Mutating an antibody Fv against an Aneurinibacillus tetratricopeptide repeat protein

Target sequence: MDTEKNQAGKHYIKEAYRALFDHDFTRAVRAFEKAIQCDPANAAYYFKLSVTYARNQQLALAVQTIEKALNLEPNNEKFILQHKRLSCRRYTEEAVQRLEDGAEEQALALIERAVALDPLYVRAHYVAAQIYFLRRRYIEARKAARQAVWLDPNSAEAKTLLTRCREKVIAEKKKKGEA

Starting design: VH: QVQLVQSGAEVKKPGSSVKVSCKASGYSITSFLTHWVRQAPGQGLEWIGYIYLKKGKTEYNQKFKDKATITADESTNTAYMELSSLRSEDTAVYYCARGHYRIDYWGQGTLVTVSS VL: DIQMTQSPSTLSASVGDRVTITCSASSSVLLLHWYQQKPGKAPKLLIYTANKLESGVPARFSGSGSGTEFTLTISSLQPDDFATYYCHQGLELPLTFGQGTKVEVK

Computed backbone of the complex, before any changes:
Amino acid sequence: MDTEKNQAGKHYIKEAYRALFDHDFTRAVRAFEKAIQCDPANAAYYFKLSVTYARNQQLALAVQTIEKALNLEPNNEKFILQHKRLSCRRYTEEAVQRLEDGAEEQALALIERAVALDPLYVRAHYVAAQIYFLRRRYIEARKAARQAVWLDPNSAEAKTLLTRCREKVIAEKKKKGEA
Amino acid sequence: QVQLVQSGAEVKKPGSSVKVSCKASGYSITSFLTHWVRQAPGQGLEWIGYIYLKKGKTEYNQKFKDKATITADESTNTAYMELSSLRSEDTAVYYCARGHYRIDYWGQGTLVTVSS
Amino acid sequence: DIQMTQSPSTLSASVGDRVTITCSASSSVLLLHWYQQKPGKAPKLLIYTANKLESGVPARFSGSGSGTEFTLTISSLQPDDFATYYCHQGLELPLTFGQGTKVEVK
């Protein structure tokens, strides 16, 4: 191992942590990238860069980077968990994009995968509730909205959606009861 | 490049009808919703409805259900909106617009003036 | 129907000012968009899905918010930015717009 390159790598890691302390995620990303150039087999650097990319709103790069960490250490529980959490976020935003583009069935498939990957991600349940609601699947929408409220009781938007879902479920039951 | 070009301004008498055209270029109108939006003089934007040829679907704001008829002709890549039983309150600029649940391109607008 | 209420209805501002426009929805909105309209012109998409900047729109425009409360911000108002701004919910029928916010010269 080249001692000069190892010393340069440690310098960039110190710079990266200083940047993170200053909330300068762009500078932190650059510093971690330089540290990786010095030590490209260091899986922890890829993990830290993945976290930094995610905080810098660069989700696609965050996922690619954690996959590199997993290629180096496939059984690392921290890396597996990060990959699941980031993939859940990515699928959630892809679902919103597909919904935005009118591809409702694709959006539903993506959000169901997201919820399966990380059942604790509030936004995935909220988006699932909205998609189910749009498709008139009000019982499923209510279930997803309840889960979002349970995970974040302070979410006004999730509570509002839950109320709307409950109203629709009641209205559908009344129609069927009258028929 | 995506573009929507609408037919020219119309001056109509009360009780008549008008058909506004919206010719799309740079994309197929079957692949996107075509929305219609109106704006009365000095007023805000009101959504009228859309047509989506891929799914054979037309949706209307209930306010305009008996006023507007939205159609399209895939062979000419052109959407249409017909307004019936015109009244002075129907005086407005009428826009066609492209998008699914995000409207990204608008026609230039068609002024329809209803006066006796 | 989801009602969209903008505040303020009219805003007087000078070049260089930070401008903030709010949009309040009567129920949850997943797909909230912002449009700019100048007199005699069609609306132009600025921000989609609350916070995503449309291609070709200057970086001084930004959006934030979720659920029922949304904000459009112009960080440093330019002469080209005097216009009327509309929020729009693009998912639940009937699709609805806010009443508009006119940004005019102070």
């Amino acid at each position: 191992m080249d001692t000069e390159k190892n010393q340069a790598g440690k310098h960039y890691i110190k710079e990266a942590y200083r940047a993170l302390f200053d909330h300068d995620f762009t500078r932190a990303v650059r510093a971690f990238e330089k540290a990786i150039q010095c030590d490209p087999a260091n899986a922890a650097y890829y993990f830290k860069l993945s976290v930094t990319y995610a905080r810098n709103q660069q989700l696609a790069l965050a996922v690619q980077t954690i996959e590199k960490a997993l290629n180096l250490e496939p059984n690392n529980e921290k890396f597996i968990l990060q990959h699941k959490r980031l993939s859940c976020r990515r699928y959630t935003e892809e679902a919103v994009q597909r919904l935005e583009d009118g591809a409702e069935e694709q959006a539903l498939a993506l959000i169901e995968r997201a919820v399966a990957l990380d059942p604790l991600y509030v936004r995935a349940h909220y988006v699932a509730a909205q998609i189910y609601f749009l498709r008139r699947r009000y019982i499923e929408a209510r279930k997803a909205a309840r889960q979002a409220v349970w995970l974040d009781p302070n979410s006004a938007e999730a509570k509002t959606l839950l109320t709307r879902c409950r109203e629709k479920v009641i209205a559908e039951k009344k129609k069927k009861g009258e028929a | 490049q995506v573009q929507l070009v609408q037919s020219g301004a119309e001056v109509k008498k009360p009780g008549s009808s008008v058909k506004v055209s919206c010719k799309a270029s740079g994309y197929s109108i079957t692949s996107f919703l075509t929305h219609w939006v109106r704006q009365a003089p000095g007023q805000g934007l009101e959504w009228i409805g859309y047509i989506y040829l891929k799914k054979g679907k037309t949706e209307y704001n209930q306010k305009f259900k008996d006023k507007a008829t939205i159609t399209a002709d895939e062979s000419t890549n052109t959407a249409y909106m017909e307004l019936s039983s015109l009244r002075s309150e129907d005086t407005a600029v009428y826009y066609c617009a492209r998008g699914h649940y995000r409207i990204d391109y608008w026609g230039q607008g068609t002024l329809v003036t209803v006066s006796s | 129907d989801i009602q969209m209420t903008q505040s303020p209805s009219t805003l007087s501002a000078s070049v260089g000012d930070r401008v903030t426009i709010t949009c309040s929805a009567s129920s949850s909105v997943l797909l909230l968009h912002w449009y700019q309209q100048k007199p005699g012109k069609a609306p132009k998409l600025l921000i989609y899905t609350a916070n995503k900047l449309e291609s070709g729109v200057p970086a001084r425009f930004s959006g934030s918010g979720s659920g029922t409360e949304f904000t459009l911000t112009i960080s440093s108002l330019q002469p080209d930015d005097f216009a009327t701004y509309y929020c729009h919910q693009g998912l639940e029928l009937p699709l609805t717009f806010g009443q508009g916010t006119k940004v005019e010269v102070k």

The target is a tetratricopeptide repeat-containing protein from Aneurinibacillus, or possibly one domain of it. Its site is almost entirely helical, with an acidic patch (Glu100, Asp101, Glu104), largely nonpolar residues (Val96, Leu99, Tyr126, Val127, Phe133, Leu134) alongside Gln130, and a stretch from Glu157 to Arg164.

All structures and binding effects here are computed, not measured. Numbering is sequential along each chain and follows no antibody scheme. Each step mutates the working design, the best one so far.

Step 1. The mutation is heavy-chain Tyr101→Arg, in CDR-H3. The starting design cannot be placed reliably on the target, so the tyrosine's contacts are unknown. The change is predicted to boost binding greatly. Arginine forms a salt bridge with target Glu104 and rests against target Glu100, with a hydrogen bond joining their backbones. A positive charge probably anchors the loop on the acidic patch. The mutation is kept.

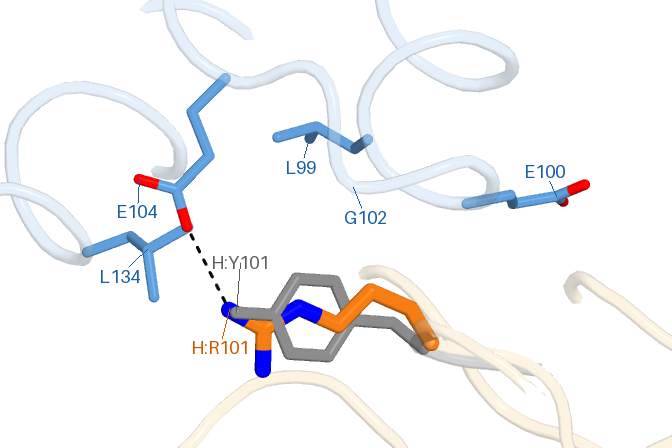
Heavy-chain Tyr101→Arg, with the old side chain in gray, the new one in orange, and target residues including Glu100 and Glu104 in blue. These views use one predicted model apiece and draw its polar contacts as dashes; only those that persist from model to model count as bonds in the text.

Step 2. Light-chain Leu91→Gln replaces a CDR-L3 leucine lying against target Leu134. It is computed to be strongly favorable. Glutamine preserves that contact and hydrogen-bonds to target Gln130, a pairing unavailable to leucine's side chain and a likely source of the gain. Backbone hydrogen bonds also appear from light-chain Ser28 to target Gln130 and from light-chain Thr49 to target Glu100, while light-chain Tyr48 loses its packing against the latter. Gln91 joins the working design.

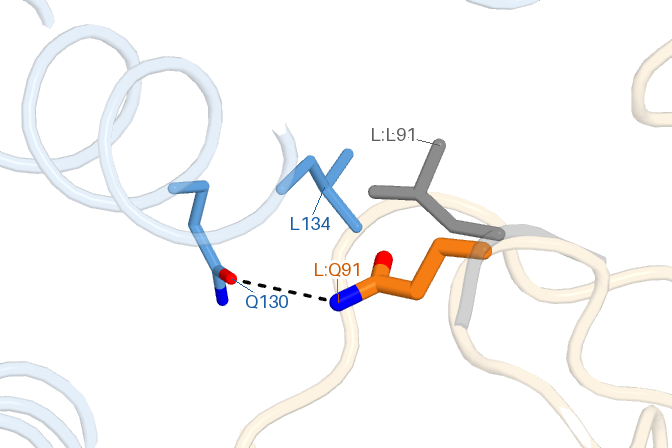
Light-chain Leu91→Gln with target Gln130 and Leu134.

Step 3. Light-chain Ser28→Asp alters a CDR-L1 serine that touches target Tyr126, bonds through its backbone to target Gln130, and hydrogen-bonds to the backbone of target Glu157. The mutation is predicted to be severely deleterious. No dependable pose remains to inspect, but a carboxylate would plausibly be repelled by target Glu157 and costly to bury. Serine stays.

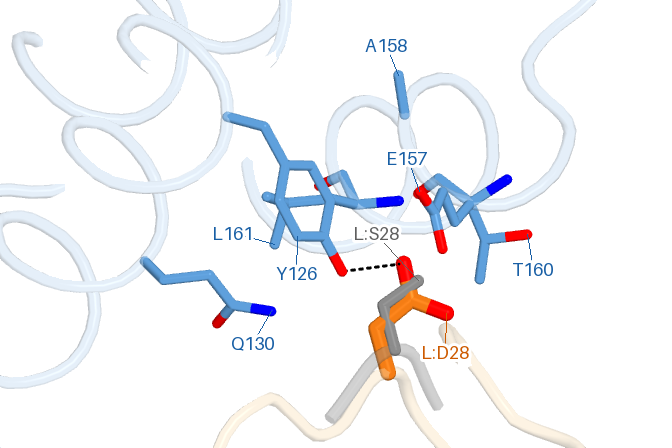
Light-chain Ser28→Asp among target Tyr126, Gln130 and Glu157.

Step 4. In CDR-L2, light-chain Lys52→Gly removes a side chain that hydrogen-bonds to target Gln97. This is predicted to diminish binding. Glycine makes no lasting contact, and the backbone bond from light-chain Thr49 to target Glu100 disappears too. The missing bonds, perhaps with a floppier loop, may explain the cost. Lysine is retained.

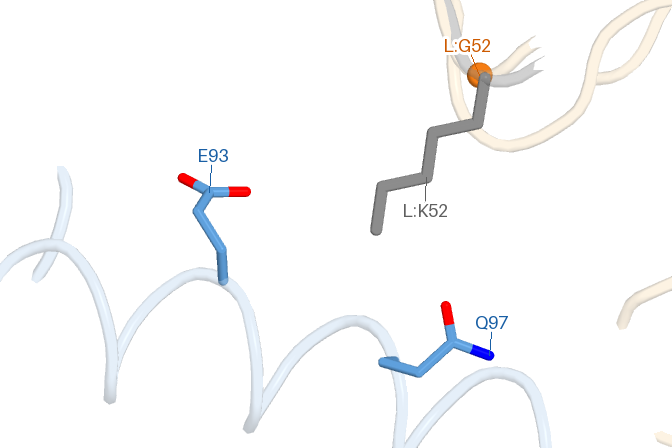
Light-chain Lys52→Gly with target Glu93 and Gln97.

Step 5. Light-chain Ser28→Leu revisits the serine that contacts target Tyr126, Gln130 and Glu157. The swap is predicted to be neutral. Leucine trades the hydrogen bonds for packing against target Glu157, Thr160 and Leu161. Elsewhere, light-chain Thr49 and Lys52 gain contacts with target Gln97, while heavy-chain Arg102 loses its salt bridge to target Glu100 and light-chain Ser27 leaves target Arg164. Gains and losses apparently cancel, and the working design is unchanged.

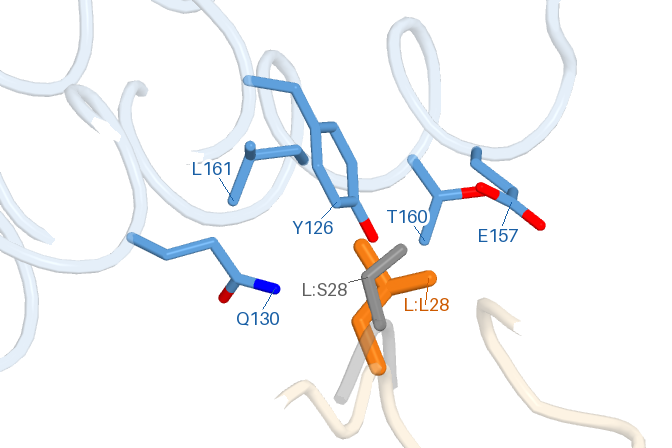
Light-chain Ser28→Leu with target Glu157, Thr160 and Leu161.

Step 6. Light-chain Val29→Glu changes a CDR-L1 residue that only grazes target Tyr126 and Gln130. The computed effect is neutral. Glutamate is just as marginal, which may be why its charge is tolerated. Light-chain Tyr48 and Lys52 pick up contacts with target Glu100, but light-chain Thr49 loses its backbone bond there, and heavy-chain Arg102 loses its salt bridges to target Glu100 and Asp101. Valine stays.

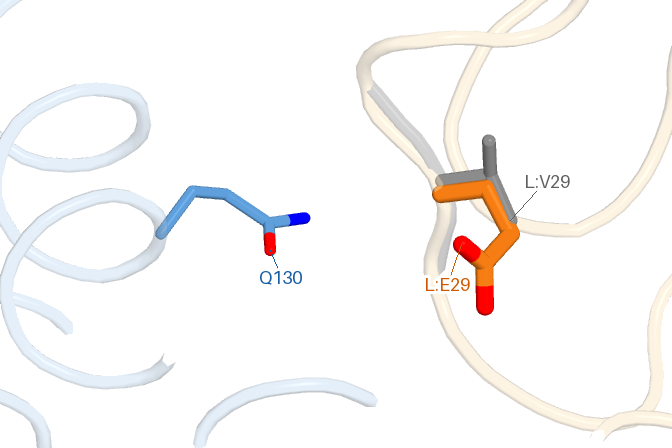
Light-chain Val29→Glu beside target Gln130.

Step 7. Light-chain Leu30→Ala shortens a CDR-L1 side chain seated against target Val127 and Gln130. It is predicted to diminish binding sharply, and the antibody no longer has a well-defined placement. Leucine probably supplies a hydrophobic anchor that a methyl group is too small to replace. The mutation is dropped.

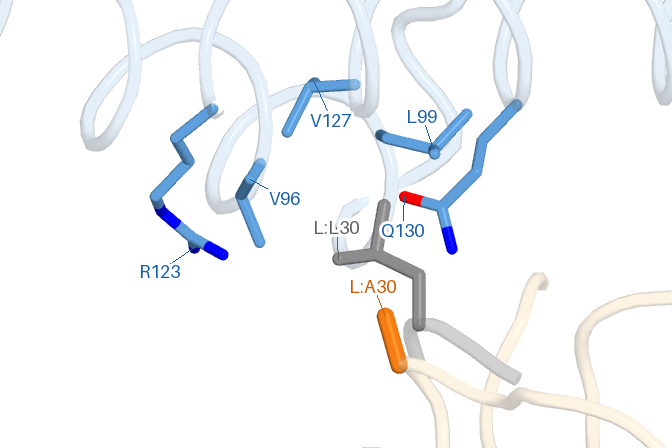
Light-chain Leu30→Ala among target Val96, Leu99, Val127 and Gln130.

Step 8. Light-chain Ser28→Tyr puts an aromatic ring where serine meets target Tyr126, Gln130 and Glu157. The result is computed to be strongly unfavorable. Tyrosine keeps the backbone bond to target Gln130 and leans on target Tyr126, Gln130 and Leu161, but makes no bond to target Glu157. Light-chain Ser66 also loses its bond to that glutamate, light-chain Thr49 its backbone bond to target Glu100, and heavy-chain Arg102 its salt bridge to target Asp101. Since leucine is tolerated, the larger, rigid ring may be wedging the partners out of register. Serine remains.

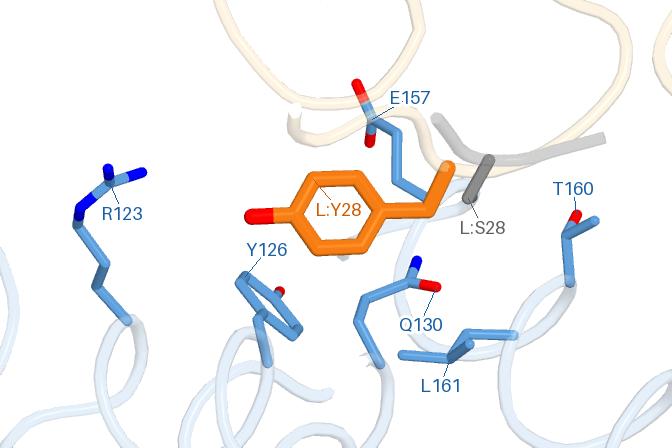
Light-chain Ser28→Tyr with target Tyr126, Gln130, Glu157 and Leu161.

Step 9. Light-chain Glu92→Ser replaces a CDR-L3 glutamate that contacts target Phe133 and forms a salt bridge with target Arg164. This is predicted to be neutral, although serine holds no persistent contact. The ion pair may barely repay the cost of drawing its charges out of water. The mutation is not carried forward.

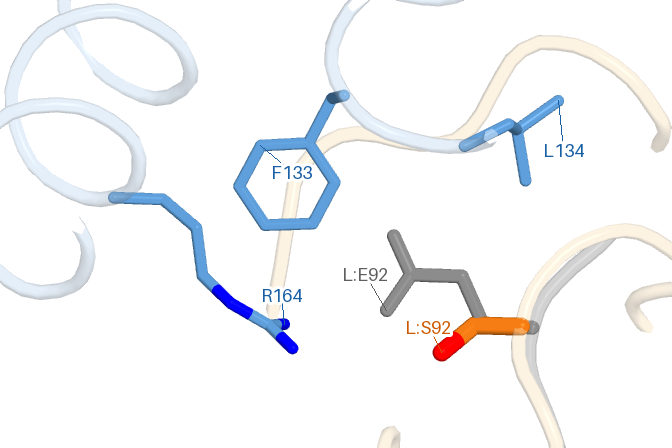
Light-chain Glu92→Ser with target Phe133, Leu134 and Arg164.

Step 10. In CDR-L1, light-chain Ser27→Lys lengthens a residue that touches target Arg164. Predicted binding is essentially unchanged. Lysine still lies against the arginine, bringing like charges close, and its flexibility and the surrounding water may soften the repulsion. The working design keeps serine.

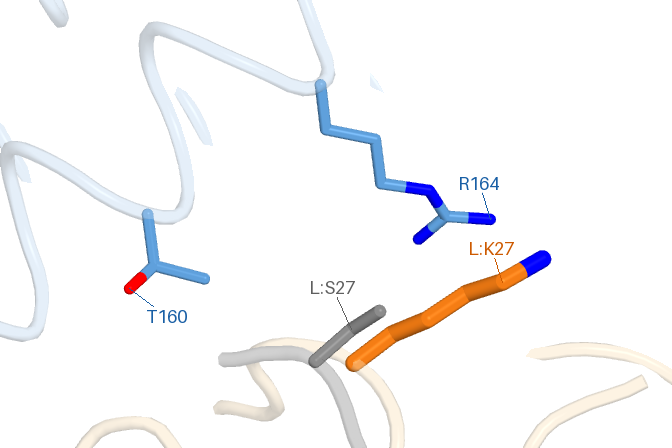
Light-chain Ser27→Lys near target Thr160 and Arg164.

Step 11. Heavy-chain Leu33→Gln (CDR-H1), His100→Phe and Ile103→Leu (both CDR-H3) are combined with light-chain Leu32→Phe (CDR-L1). Of the old residues, only the histidine consistently touches the target, at Asp101 and Gly102. The set is predicted to be beneficial. Heavy-chain Phe100 covers the same target residues, and the other positions still make no regular contact. Better packing by the phenyl ring or better internal support of the loops could be responsible, but no single mutation can be credited. All four are kept.

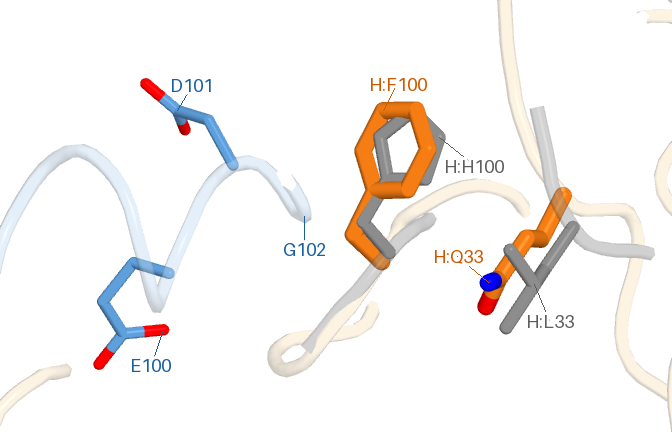
Heavy-chain His100→Phe and Leu33→Gln with target Glu100, Asp101 and Gly102.

Step 12. Light-chain Thr49→Asp changes a CDR-L2 threonine that now hydrogen-bonds to target Glu100 through both backbone and side chain. It is computed to be unfavorable. Aspartate keeps only the backbone bond and sits close to target Glu93 and Glu100. Exchanging a hydroxyl donor for a repelling charge is the likely cause. Threonine is retained.

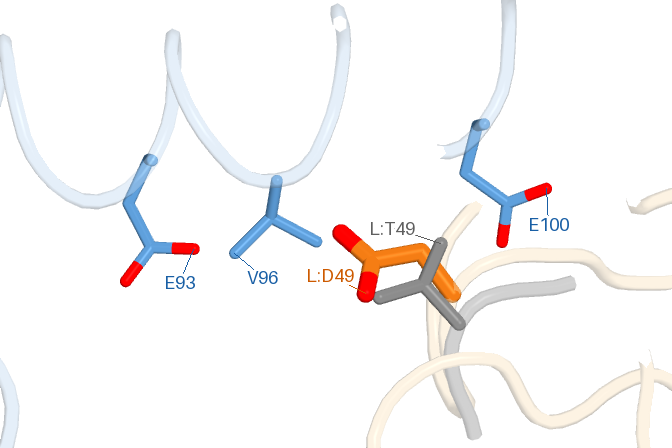
Light-chain Thr49→Asp with target Glu93, Val96 and Glu100.

Step 13. Heavy-chain Phe100→Arg replaces the ring lying over target Asp101 and Gly102. The change is predicted to be deleterious. Arginine touches target Asp101 and bonds to its backbone, but forms no salt bridge and leaves target Gly102. Light-chain Thr49 and Lys52 gain contacts, yet target Glu100 loses its backbone bond with heavy-chain Arg101 and its packing with light-chain His33, and light-chain Leu30 slips off target Val127. A flat ring seems to seat the interface better here, despite the acidic surroundings. Phenylalanine stays.

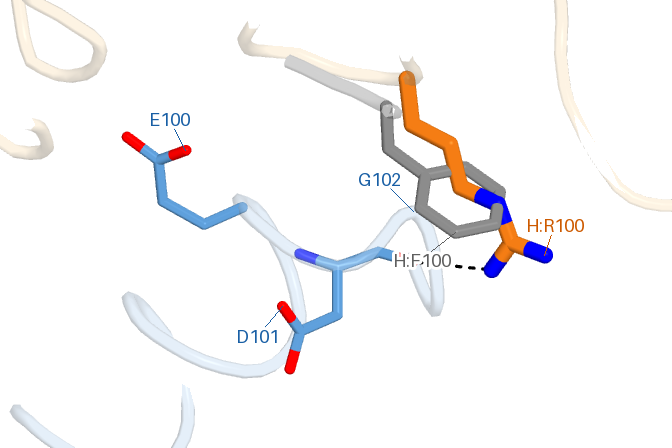
Heavy-chain Phe100→Arg with target Glu100, Asp101 and Gly102.

Step 14. Heavy-chain Arg101→Ile and Arg102→Gly come with light-chain Tyr48→Arg and Thr49→Ala. Between them, the old arginines form salt bridges with target Glu100, Asp101 and Glu104. The threonine bonds to target Glu100, and the tyrosine only brushes target Gln97 and Glu100. Together the mutations are predicted to diminish binding drastically, leaving no trustworthy pose. Stripping partners from the acidic patch is the probable reason, though the individual effects cannot be separated. None is kept.

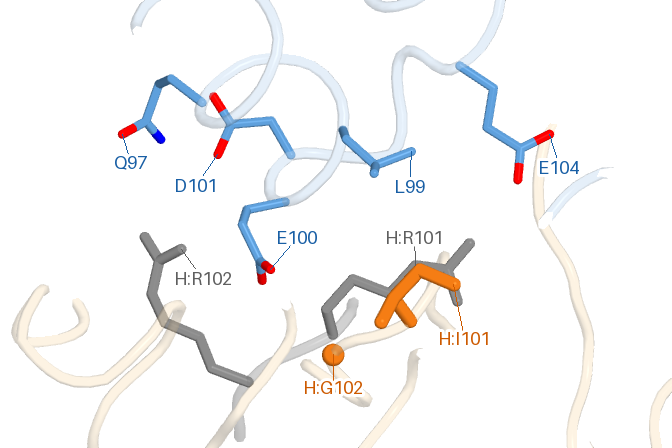
Heavy-chain Arg101→Ile and Arg102→Gly with target Glu100, Asp101 and Glu104.

Step 15. Light-chain Tyr48→Phe removes the hydroxyl from a framework residue in faint contact with target Gln97 and Glu100. It is predicted to be neutral. Phenylalanine skims the same residues, suggesting that the hydroxyl adds little. Tyrosine remains.

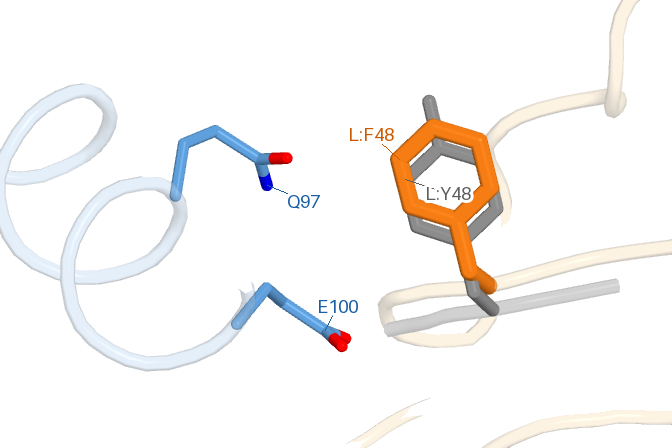
Light-chain Tyr48→Phe near target Gln97 and Glu100.

The best design overall is the working design from step 11. It carries heavy-chain Leu33→Gln, His100→Phe, Tyr101→Arg and Ile103→Leu, with light-chain Leu32→Phe and Leu91→Gln. Its interface is modelled with confidence, and it is predicted to bind far better than the start.

Final design: VH: QVQLVQSGAEVKKPGSSVKVSCKASGYSITSFQTHWVRQAPGQGLEWIGYIYLKKGKTEYNQKFKDKATITADESTNTAYMELSSLRSEDTAVYYCARGFRRLDYWGQGTLVTVSS VL: DIQMTQSPSTLSASVGDRVTITCSASSSVLLFHWYQQKPGKAPKLLIYTANKLESGVPARFSGSGSGTEFTLTISSLQPDDFATYYCHQGQELPLTFGQGTKVEVK

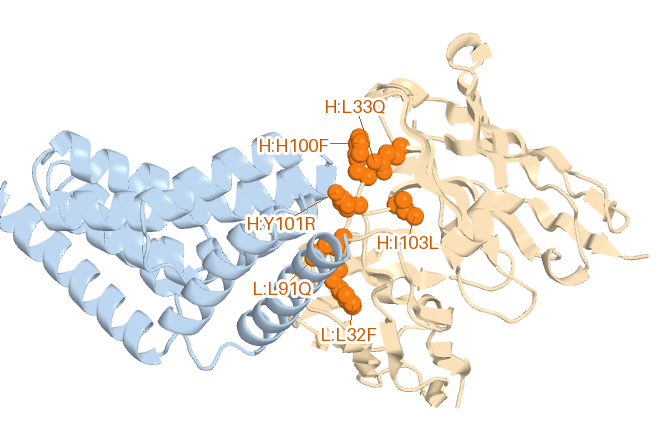
The final complex, with the target in pale blue, the antibody in pale orange, and side chains that differ from the start as orange spheres.

The predictions favor meeting the target's acidic patch with positive charges and hydrogen-bond donors. Heavy-chain Arg101 pairs with target Glu104, heavy-chain Arg102 pairs with target Glu100 and Asp101, and light-chain His33 and Thr49 bond to target Glu100. Placement matters, because heavy-chain position 100 does better with an aromatic ring than with another arginine.

Across the rest of the site, the predictions favor a substantial hydrophobic side chain at light-chain position 30, against target Val96 and Val127, and glutamine at light-chain position 91, bonding to target Gln130 while covering target Leu134. Light-chain position 28 accepts serine or leucine. Light-chain positions 27, 29, 48 and 92 each tolerate the substitution tried there alone.

The changes predicted to cost binding, and so to be avoided, include aspartate at light-chain position 28 or 49 beside target glutamates, tyrosine at light-chain position 28, truncation of light-chain Leu30 or Lys52, and wholesale removal of the acidic patch's partners.